# Side chains at the interface of a minibinder and NrdR

The target, transcriptional repressor NrdR from Planctomycetaceae: MNCPFCRDNDTKVIDSRPSGPEAIRRRRECLGCGKRFTTYEKIETTPLRVIKRDHSREPFDREKVRAGVLMACRKRPVTSLQIDALINDLEADLLEEYERGDVPSRFIGDQVLDALKELDDVAAVRFASVLHGYEDARDFAQSLELTRRSR

The starting design, a 91-residue minibinder: GEEEKEAAAEALYDKYKGRLDKVKQEVEAQKNYDPKEIQAQLDAILEEYIAELEALAKEFGLSEEEYELQKGYMEEAANLAILDVYIRQIQ

Modelled complex:
Amino acid sequence: MNCPFCRDNDTKVIDSRPSGPEAIRRRRECLGCGKRFTTYEKIETTPLRVIKRDHSREPFDREKVRAGVLMACRKRPVTSLQIDALINDLEADLLEEYERGDVPSRFIGDQVLDALKELDDVAAVRFASVLHGYEDARDFAQSLELTRRSR
Amino acid sequence: GEEEKEAAAEALYDKYKGRLDKVKQEVEAQKNYDPKEIQAQLDAILEEYIAELEALAKEFGLSEEEYELQKGYMEEAANLAILDVYIRQIQ
């Protein structure tokens, strides 16, 4: 493991302790520079796979979902901590339900919308209008556009 | 007069809304795209609108409240266009 201070690959473990039920905290010392640092070892989880609309499969990318949620919440009173909590909860729920299966992208979209409904009404309306393409949310999204034009 | 002011603001909005819509149509035709690059294009369109809106506000004497309302309409339109680009990445 490379030392974060001098980049020497020669380090040793000087202490190991549990860090919660699924991680080990290790104290390490660099044999090159003598500085000490802490590392965490966690059990590797099976990666989620996503079935896209075109039927292709790709790994679940939480940053794609986070970017979409962030855009839905622009200029809304929603903190980055709230967004991160939403993404963490979503990912945990997906892992529990689809442990060994592939997740349809539509299901991810629907779960994000449901979470946004609890977080911020405007963000939820924005997300719904785009996710369903005006056909399913046209009364709300189209009403916003027509209201602005009729003024 | 008041009628000319409202017509000019609507024409400016429609011009730039059409440009946002055209970018969305081009993205819909693409199999692969970088959402950050598309966002930059949409943000650039918004910046151009704001510059022309400032000129329109000066020419027709828009109040600060009128200016911010018009700006907010296009900002929301641009935000929805950007959101569509990112949601397509999820789907």
């Amino acid at each position: 493991m490379n030392c974060p201070f001098c980049r020497d690959n020669d380090t040793k473990v000087i202490d190991s302790r549990p860090s919660g039920p699924e991680a080990i905290r290790r104290r390490r010392e660099c044999l090159g520079c003598g500085k000490r640092f802490t590392t965490y070892e966690k059990i590797e989880t099976t990666p989620l796979r996503v079935i896209k609309r075109d039927h292709s499969r790709e790994p679940f990318d939480r940053e794609k979902v986070r970017a979409g949620v962030l855009m839905a919440c622009r200029k809304r009173p929603v903190t980055s901590l709230q967004i991160d909590a939403l993404i963490n909860d979503l990912e945990a729920d997906l892992l529990e339900e689809y442990e060994r299966g592939d997740v349809p992208s539509r299901f991810i979209g629907d779960q994000v919308l449901d979470a946004l409904k609890e977080l911020d009404d405007v963000a939820a309306v924005r997300f719904a209008s785009v996710l369903h393409g005006y056909e399913d949310a046209r009364d709300f999204a189209q009403s916003l556009e027509l209201t602005r034009r009729s003024r | 007069g008041e009628e000319e002011k409202e017509a000019a603001a609507e024409a400016l909005y429609d011009k730039y809304k059409g440009r946002l819509d055209k970018v969305k149509q081009e993205v819909e035709a693409q199999k692969n795209y970088d959402p950050k690059e598309i966002q930059a294009q949409l943000d650039a369109i918004l910046e151009e609108y704001i510059a022309e809106l400032e000129a329109l506000a000066k020419e027709f004497g828009l109040s600060e409240e009128e200016y911010e309302l018009q700006k907010g309409y296009m900002e929301e339109a641009a935000n929805l266009a950007i959101l569509d680009v990112y949601i397509r990445q999820i789907q």

The site was mostly helical. The target's A67, G68, M71, A72, F127 and V130 formed a nonpolar patch, bordered by the basic residues K52, R53, K64, R74, K75 and R126. The binder laid its third helix across this patch and ended beside the target's K52 and R53.

All structures and binding effects described here come from computation, not from experiment. Each trial was compared with the template, the best design up to that point, which changed only where stated.

## Helix 3 and the helix 1 surface

Trial 1 made the mutation E76R in helix 3, where the binder's glutamate formed a salt bridge with the target's R126. Predicted affinity was essentially unchanged. The arginine gave up the bridge and only grazed the target's F140, while the binder's Q89 picked up the target's K64. The charge pair apparently contributed little, perhaps because water competes well for exposed charges.

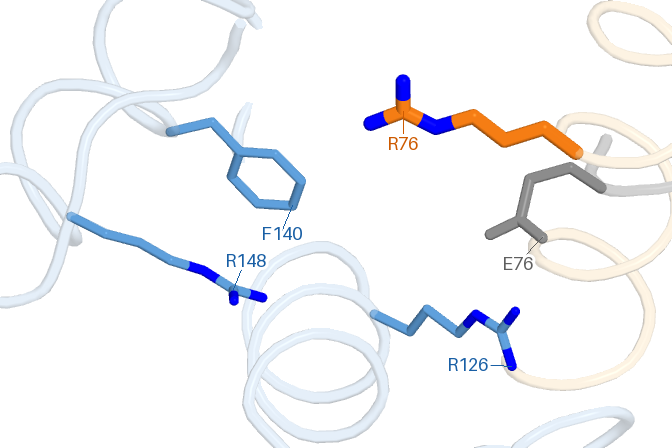
E76R with the target's R126, F140 and R148, showing the old side chain in gray, the new one in orange and target residues in blue. Throughout, dashed lines are the polar contacts of just the one model drawn; the text counts only contacts that most of the models share.

Trial 2 combined I87F and R88L near the end of helix 3. The binder's I87 packed against the target's F127 and V130, while R88 had no lasting contact. Together, the mutations were expected to reduce affinity. The phenylalanine kept both partners and reached the target's L131, and the leucine found none. A rigid ring may have fitted poorly, or the arginine's loss may have mattered, but the pair could not be separated.

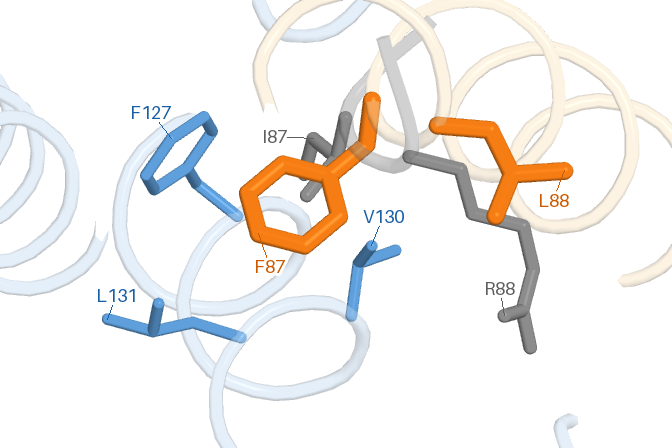
I87F and R88L, drawn with the target's F127, V130 and L131.

Trial 3 introduced Y13E in helix 1, replacing a tyrosine with no persistent target contact. The result was a predicted gain in affinity, and Y13E entered the template. The glutamate made no persistent contact either, although the binder's Q39 now packed against the target's M71, and Q89 against its K64. The effect may have been indirect, since the contacts at position 13 did not explain it.

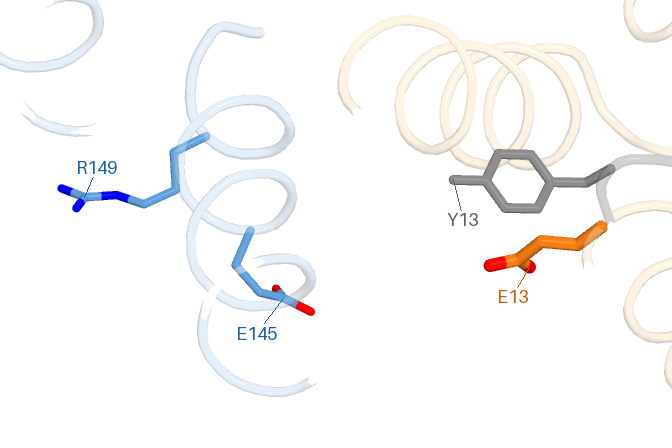
Y13E, with the target's E145 and R149.

## The nonpolar patch and its surroundings

In trial 4, D84S shortened a helix 3 residue that rested against the target's V130. Modelled affinity held about level. Serine still packed on V130, though the binder's N79 lost a hydrogen bond to the target's R74, and L83 lost contact with its G68. The negative charge at position 84 seemed dispensable.

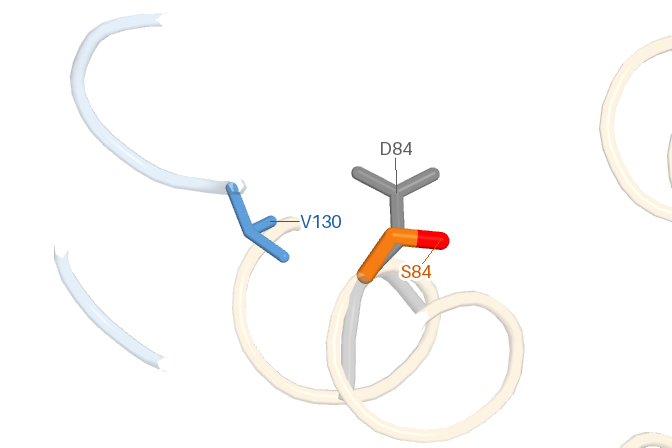
D84S beside the target's V130.

Trial 5 tested L83T in the middle of the interface, where the binder's leucine lay among the target's G68, M71, A72, R126, F127 and V130. This brought a predicted loss of affinity. Threonine kept M71 and A72 and hydrogen-bonded to the M71 backbone, but no longer reached the rest. The bond between the binder's N79 and the target's R74 also disappeared. Leucine had spanned the gap between target helices, and a short, polar side chain probably left that space underfilled.

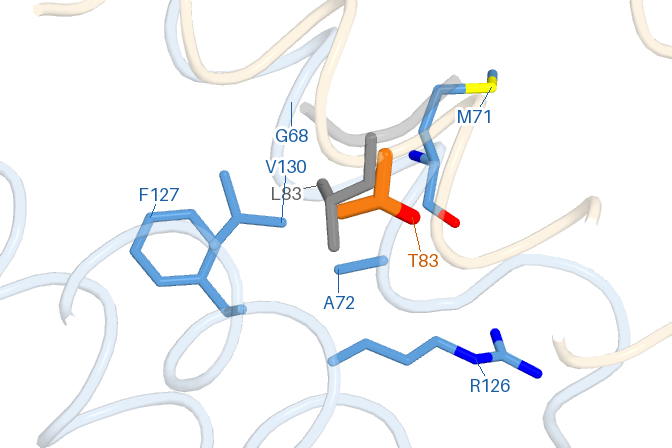
L83T among the target's G68, M71, A72, R126, F127 and V130.

Trial 6 applied Y73I earlier in helix 3, at a tyrosine without a regular partner on the target. The prediction for affinity hardly moved. Isoleucine also stayed clear, and the binder's Q39 stopped packing on the target's M71. With neither side chain engaged, binding presumably depended little on this ring.

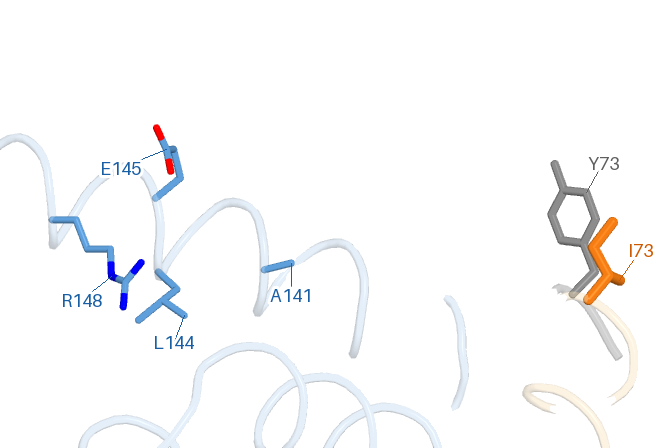
Y73I, with the target's A141, L144, E145 and R148.

## The C-terminal end

Trial 7 changed the binder's terminal residue with Q91L. The glutamine packed against and hydrogen-bonded to the target's R53, while its backbone bonded to the R53 backbone and to S105. The mutation was expected to enhance affinity, and it joined Y13E in the template.

Leucine gave up the extra hydrogen bond to R53 but kept the backbone bonds, and it packed against the target's R53, S105, L131 and Y134. The binder's D84 gained a hydrogen bond to Y134, while L83 lost the target's G68 and Q89 lost its K64. Burying a nonpolar side chain against L131 and the Y134 ring likely outweighed those losses.

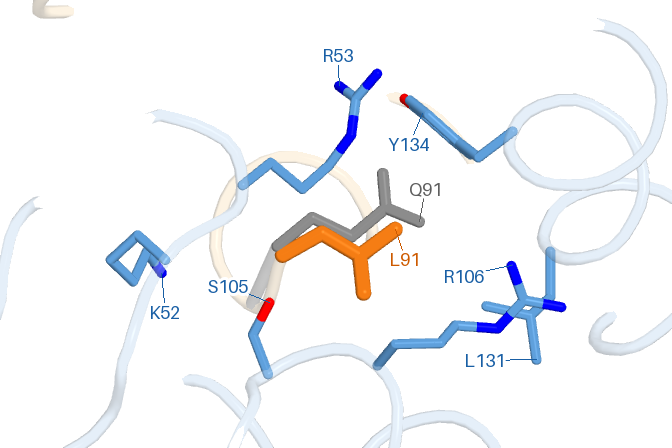
Q91L among the target's K52, R53, S105, R106, L131 and Y134.

Trial 8 placed I87M at the binder isoleucine that touched the target's F127 and V130. Computed affinity stayed much the same. Methionine kept those contacts and extended to the target's L131, but the backbone of the binder's I90 lost its hydrogen bond to the target's K52. As with the earlier phenylalanine, reaching L131 from here did not seem enough to help.

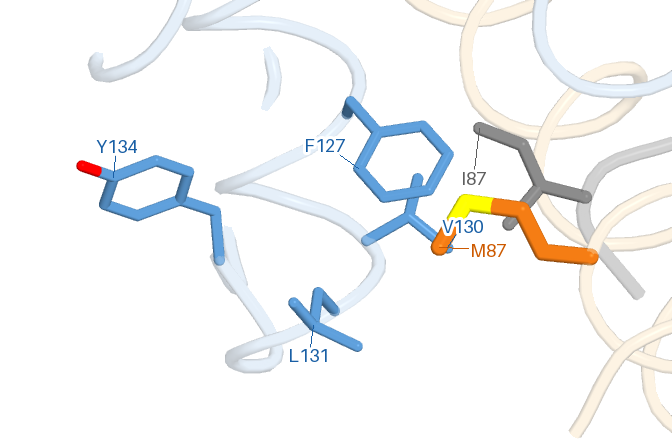
I87M with the target's F127, V130, L131 and Y134.

In trial 9, I90A trimmed a binder residue that packed against the target's K64 and V65 and bonded through its backbone to K52. A loss of affinity was predicted, and the binder shifted on the target.

Alanine still touched K64 and V65, but the K52 bond was gone. The binder's L91 lost its backbone pairing with the target's R53, and L83 lost the target's F127. New contacts, including a salt bridge from the binder's K31 to the target's D54 and packing of L91 on the target's I108, evidently did not compensate. Isoleucine's bulk probably held the terminus where its backbone bonds could form.

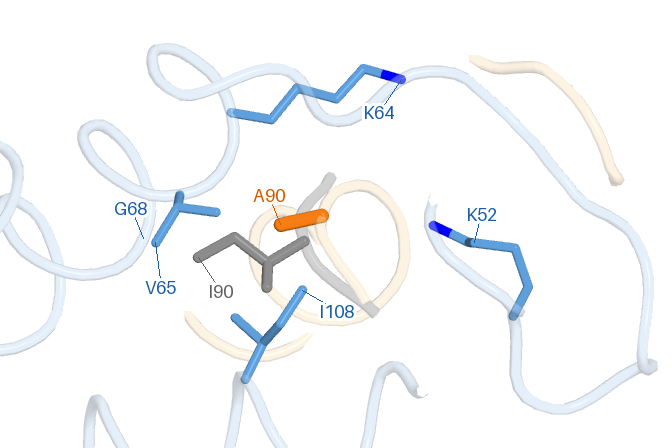
I90A with the target's K52, K64, V65, G68 and I108.

## Helices 1 and 2 and the periphery

Trial 10 put a charge into helix 2 with Q39E, where the binder's glutamine just brushed the target's M71 and R74. No appreciable change in affinity was predicted. Glutamate grazed only M71 and formed no salt bridge with R74, so it was probably too peripheral to exploit that charge.

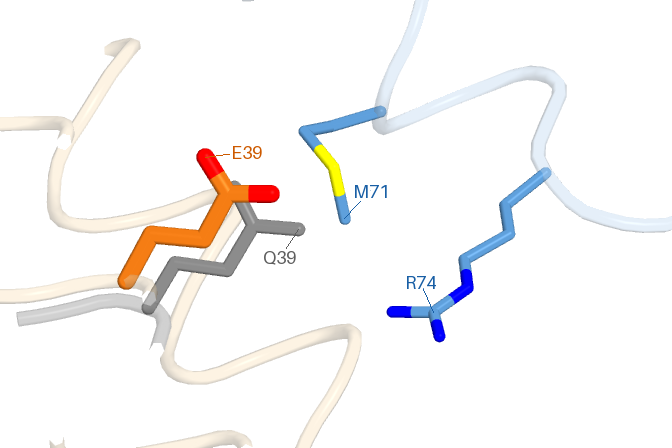
Q39E near the target's M71 and R74.

Trial 11 made A51K, also in helix 2, at an alanine away from the target. The predicted effect on affinity was negligible. Lysine made no lasting contact either, as would be expected for a position outside the interface.

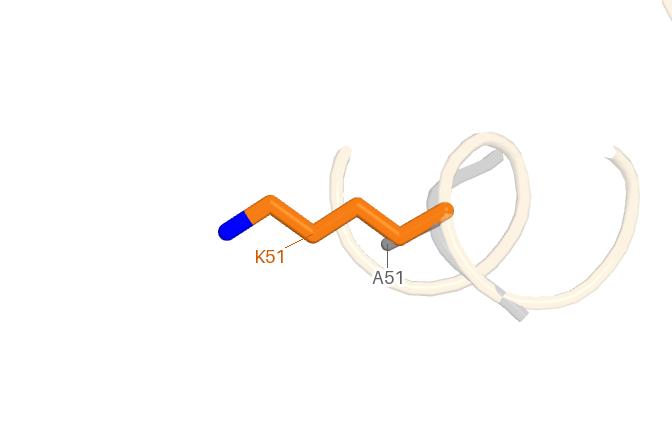
A51K, with no target residue near enough to draw.

Trial 12 reversed a helix 1 charge with E10K, at a glutamate that did not engage the target. Modelled affinity remained comparable. The lysine was equally unengaged, suggesting that the sign of this distant charge mattered little.

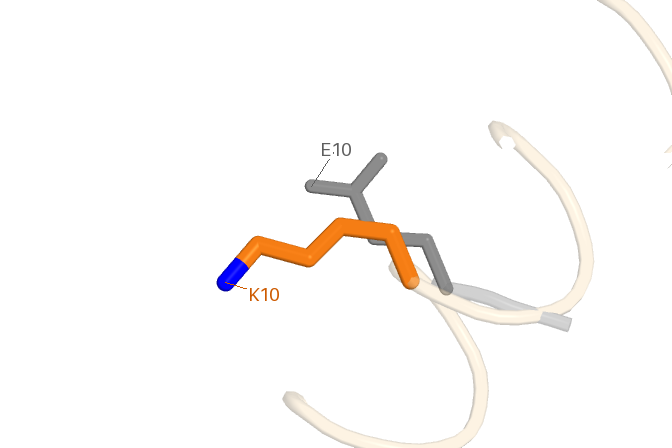
E10K, with no target residue within drawing range.

Trial 13 paired Q39E with Y73F. The binder's Q39 lightly touched the target's M71 and R74, and Y73 had no stable contact. The combination left predicted affinity about where it was. Glutamate skimmed the same residues and phenylalanine stayed unengaged, while the binder's N79 gained packing on M71. This agreed with the earlier signs that both mutated positions were tolerant.

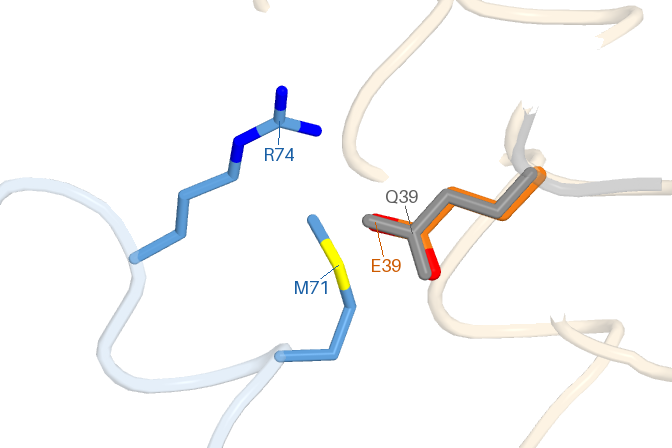
Q39E alongside the target's M71 and R74.

## The flanks of helix 3

Trial 14 returned to D84S, now in a template where the binder's aspartate both packed on the target's V130 and hydrogen-bonded to its Y134. Affinity was predicted to be similar. Serine lost the bond and only skirted V130. Even with a polar partner available, aspartate appeared to add little, possibly because the bond merely replaced one to water.

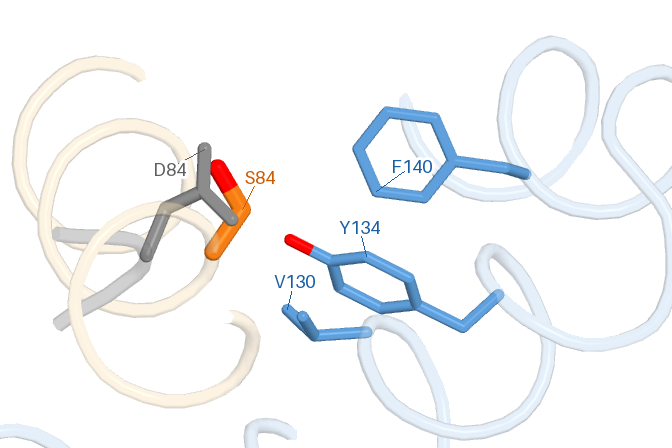
D84S with the target's V130, Y134 and F140.

Trial 15 combined E10D in helix 1 with N79I in helix 3. The binder's E10 had no regular contact, and N79 made only glancing contact with the target's R74 and R126. The pair gave a predicted gain in affinity, and both mutations were carried into the template.

D10 remained unengaged, whereas I79 packed against the target's M71, R74 and R126. The binder's L83 and Y86 also gained contact with the target's G68, and I87 with its Y134. Arginine has a nonpolar stem beneath its charged tip, so isoleucine may have extended the hydrophobic interface over those stems. That made N79I the more plausible contributor, although neither mutation was tried alone.

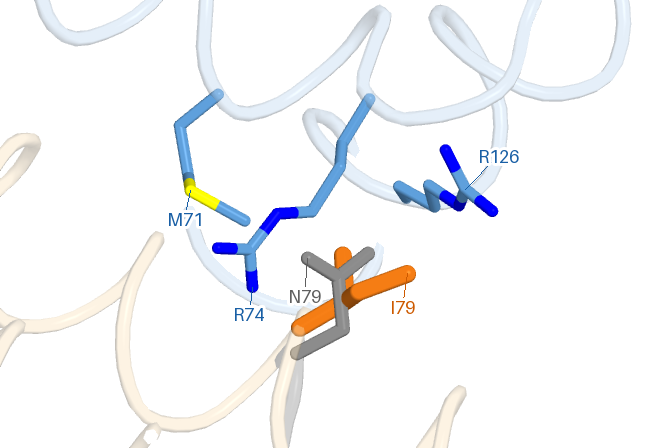
N79I with the target's M71, R74 and R126.

Trial 16 made the charge-preserving mutation R88K. In this template, the binder's arginine packed against and hydrogen-bonded to the target's Y134, despite lying near the like charge of its R53. The swap was expected to reduce affinity.

Lysine scarcely reached Y134, and the salt bridge between the binder's E75 and the target's K75 was lost. Meanwhile, the binder's P35 gained contact with the target's A67 and L70, and Q39 with its M71. Arginine's flat guanidinium group probably suited the tyrosine better than lysine's compact amine, so charge alone seemed insufficient.

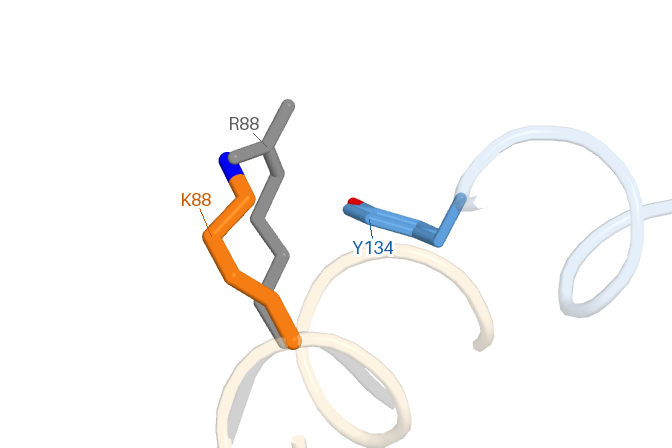
R88K beside the target's Y134.

## What NrdR wants from a binder

The best design came from trial 15 and carried E10D, Y13E, N79I and Q91L. Its interface was modelled with confidence, and its predicted affinity was far above that of the starting design.

Its sequence: GEEEKEAAADALEDKYKGRLDKVKQEVEAQKNYDPKEIQAQLDAILEEYIAELEALAKEFGLSEEEYELQKGYMEEAAILAILDVYIRQIL

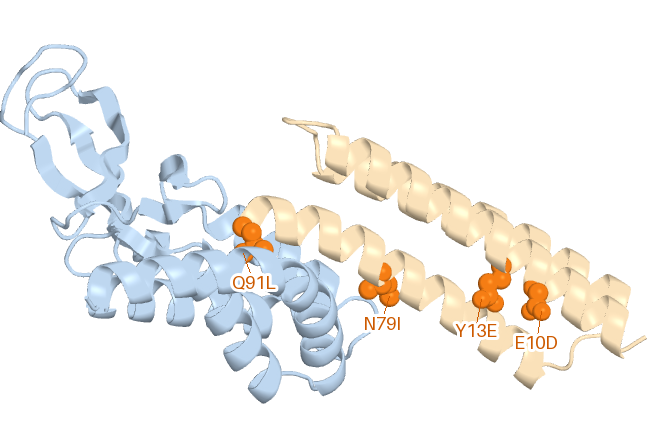
The final complex, with the target in pale blue, the binder in pale orange and side chains that differ from the start as orange spheres.

The predictions favor a continuous nonpolar face along binder helix 3. Position 83 wants leucine's reach between the target's M71 and F127, supported by I82, Y86 and an isoleucine or methionine at 87. Isoleucine at 79 probably extends that face toward the target's R74 and R126.

At the terminus, they favor a bulky isoleucine at binder position 90, leucine at 91 against the target's L131 and Y134, and intact backbone bonds to its K52, R53 and S105. Arginine is preferred to lysine at binder position 88. Glutamate at 13 is also favored, for unclear reasons.

The modelled results argue against shrinking binder positions 83 or 90, or combining phenylalanine at 87 with leucine at 88. Charge changes at binder positions 10, 39, 51, 76 and 84 made little predicted difference. Despite its basic rim, this site appears to reward well-fitted nonpolar packing more than charge matching.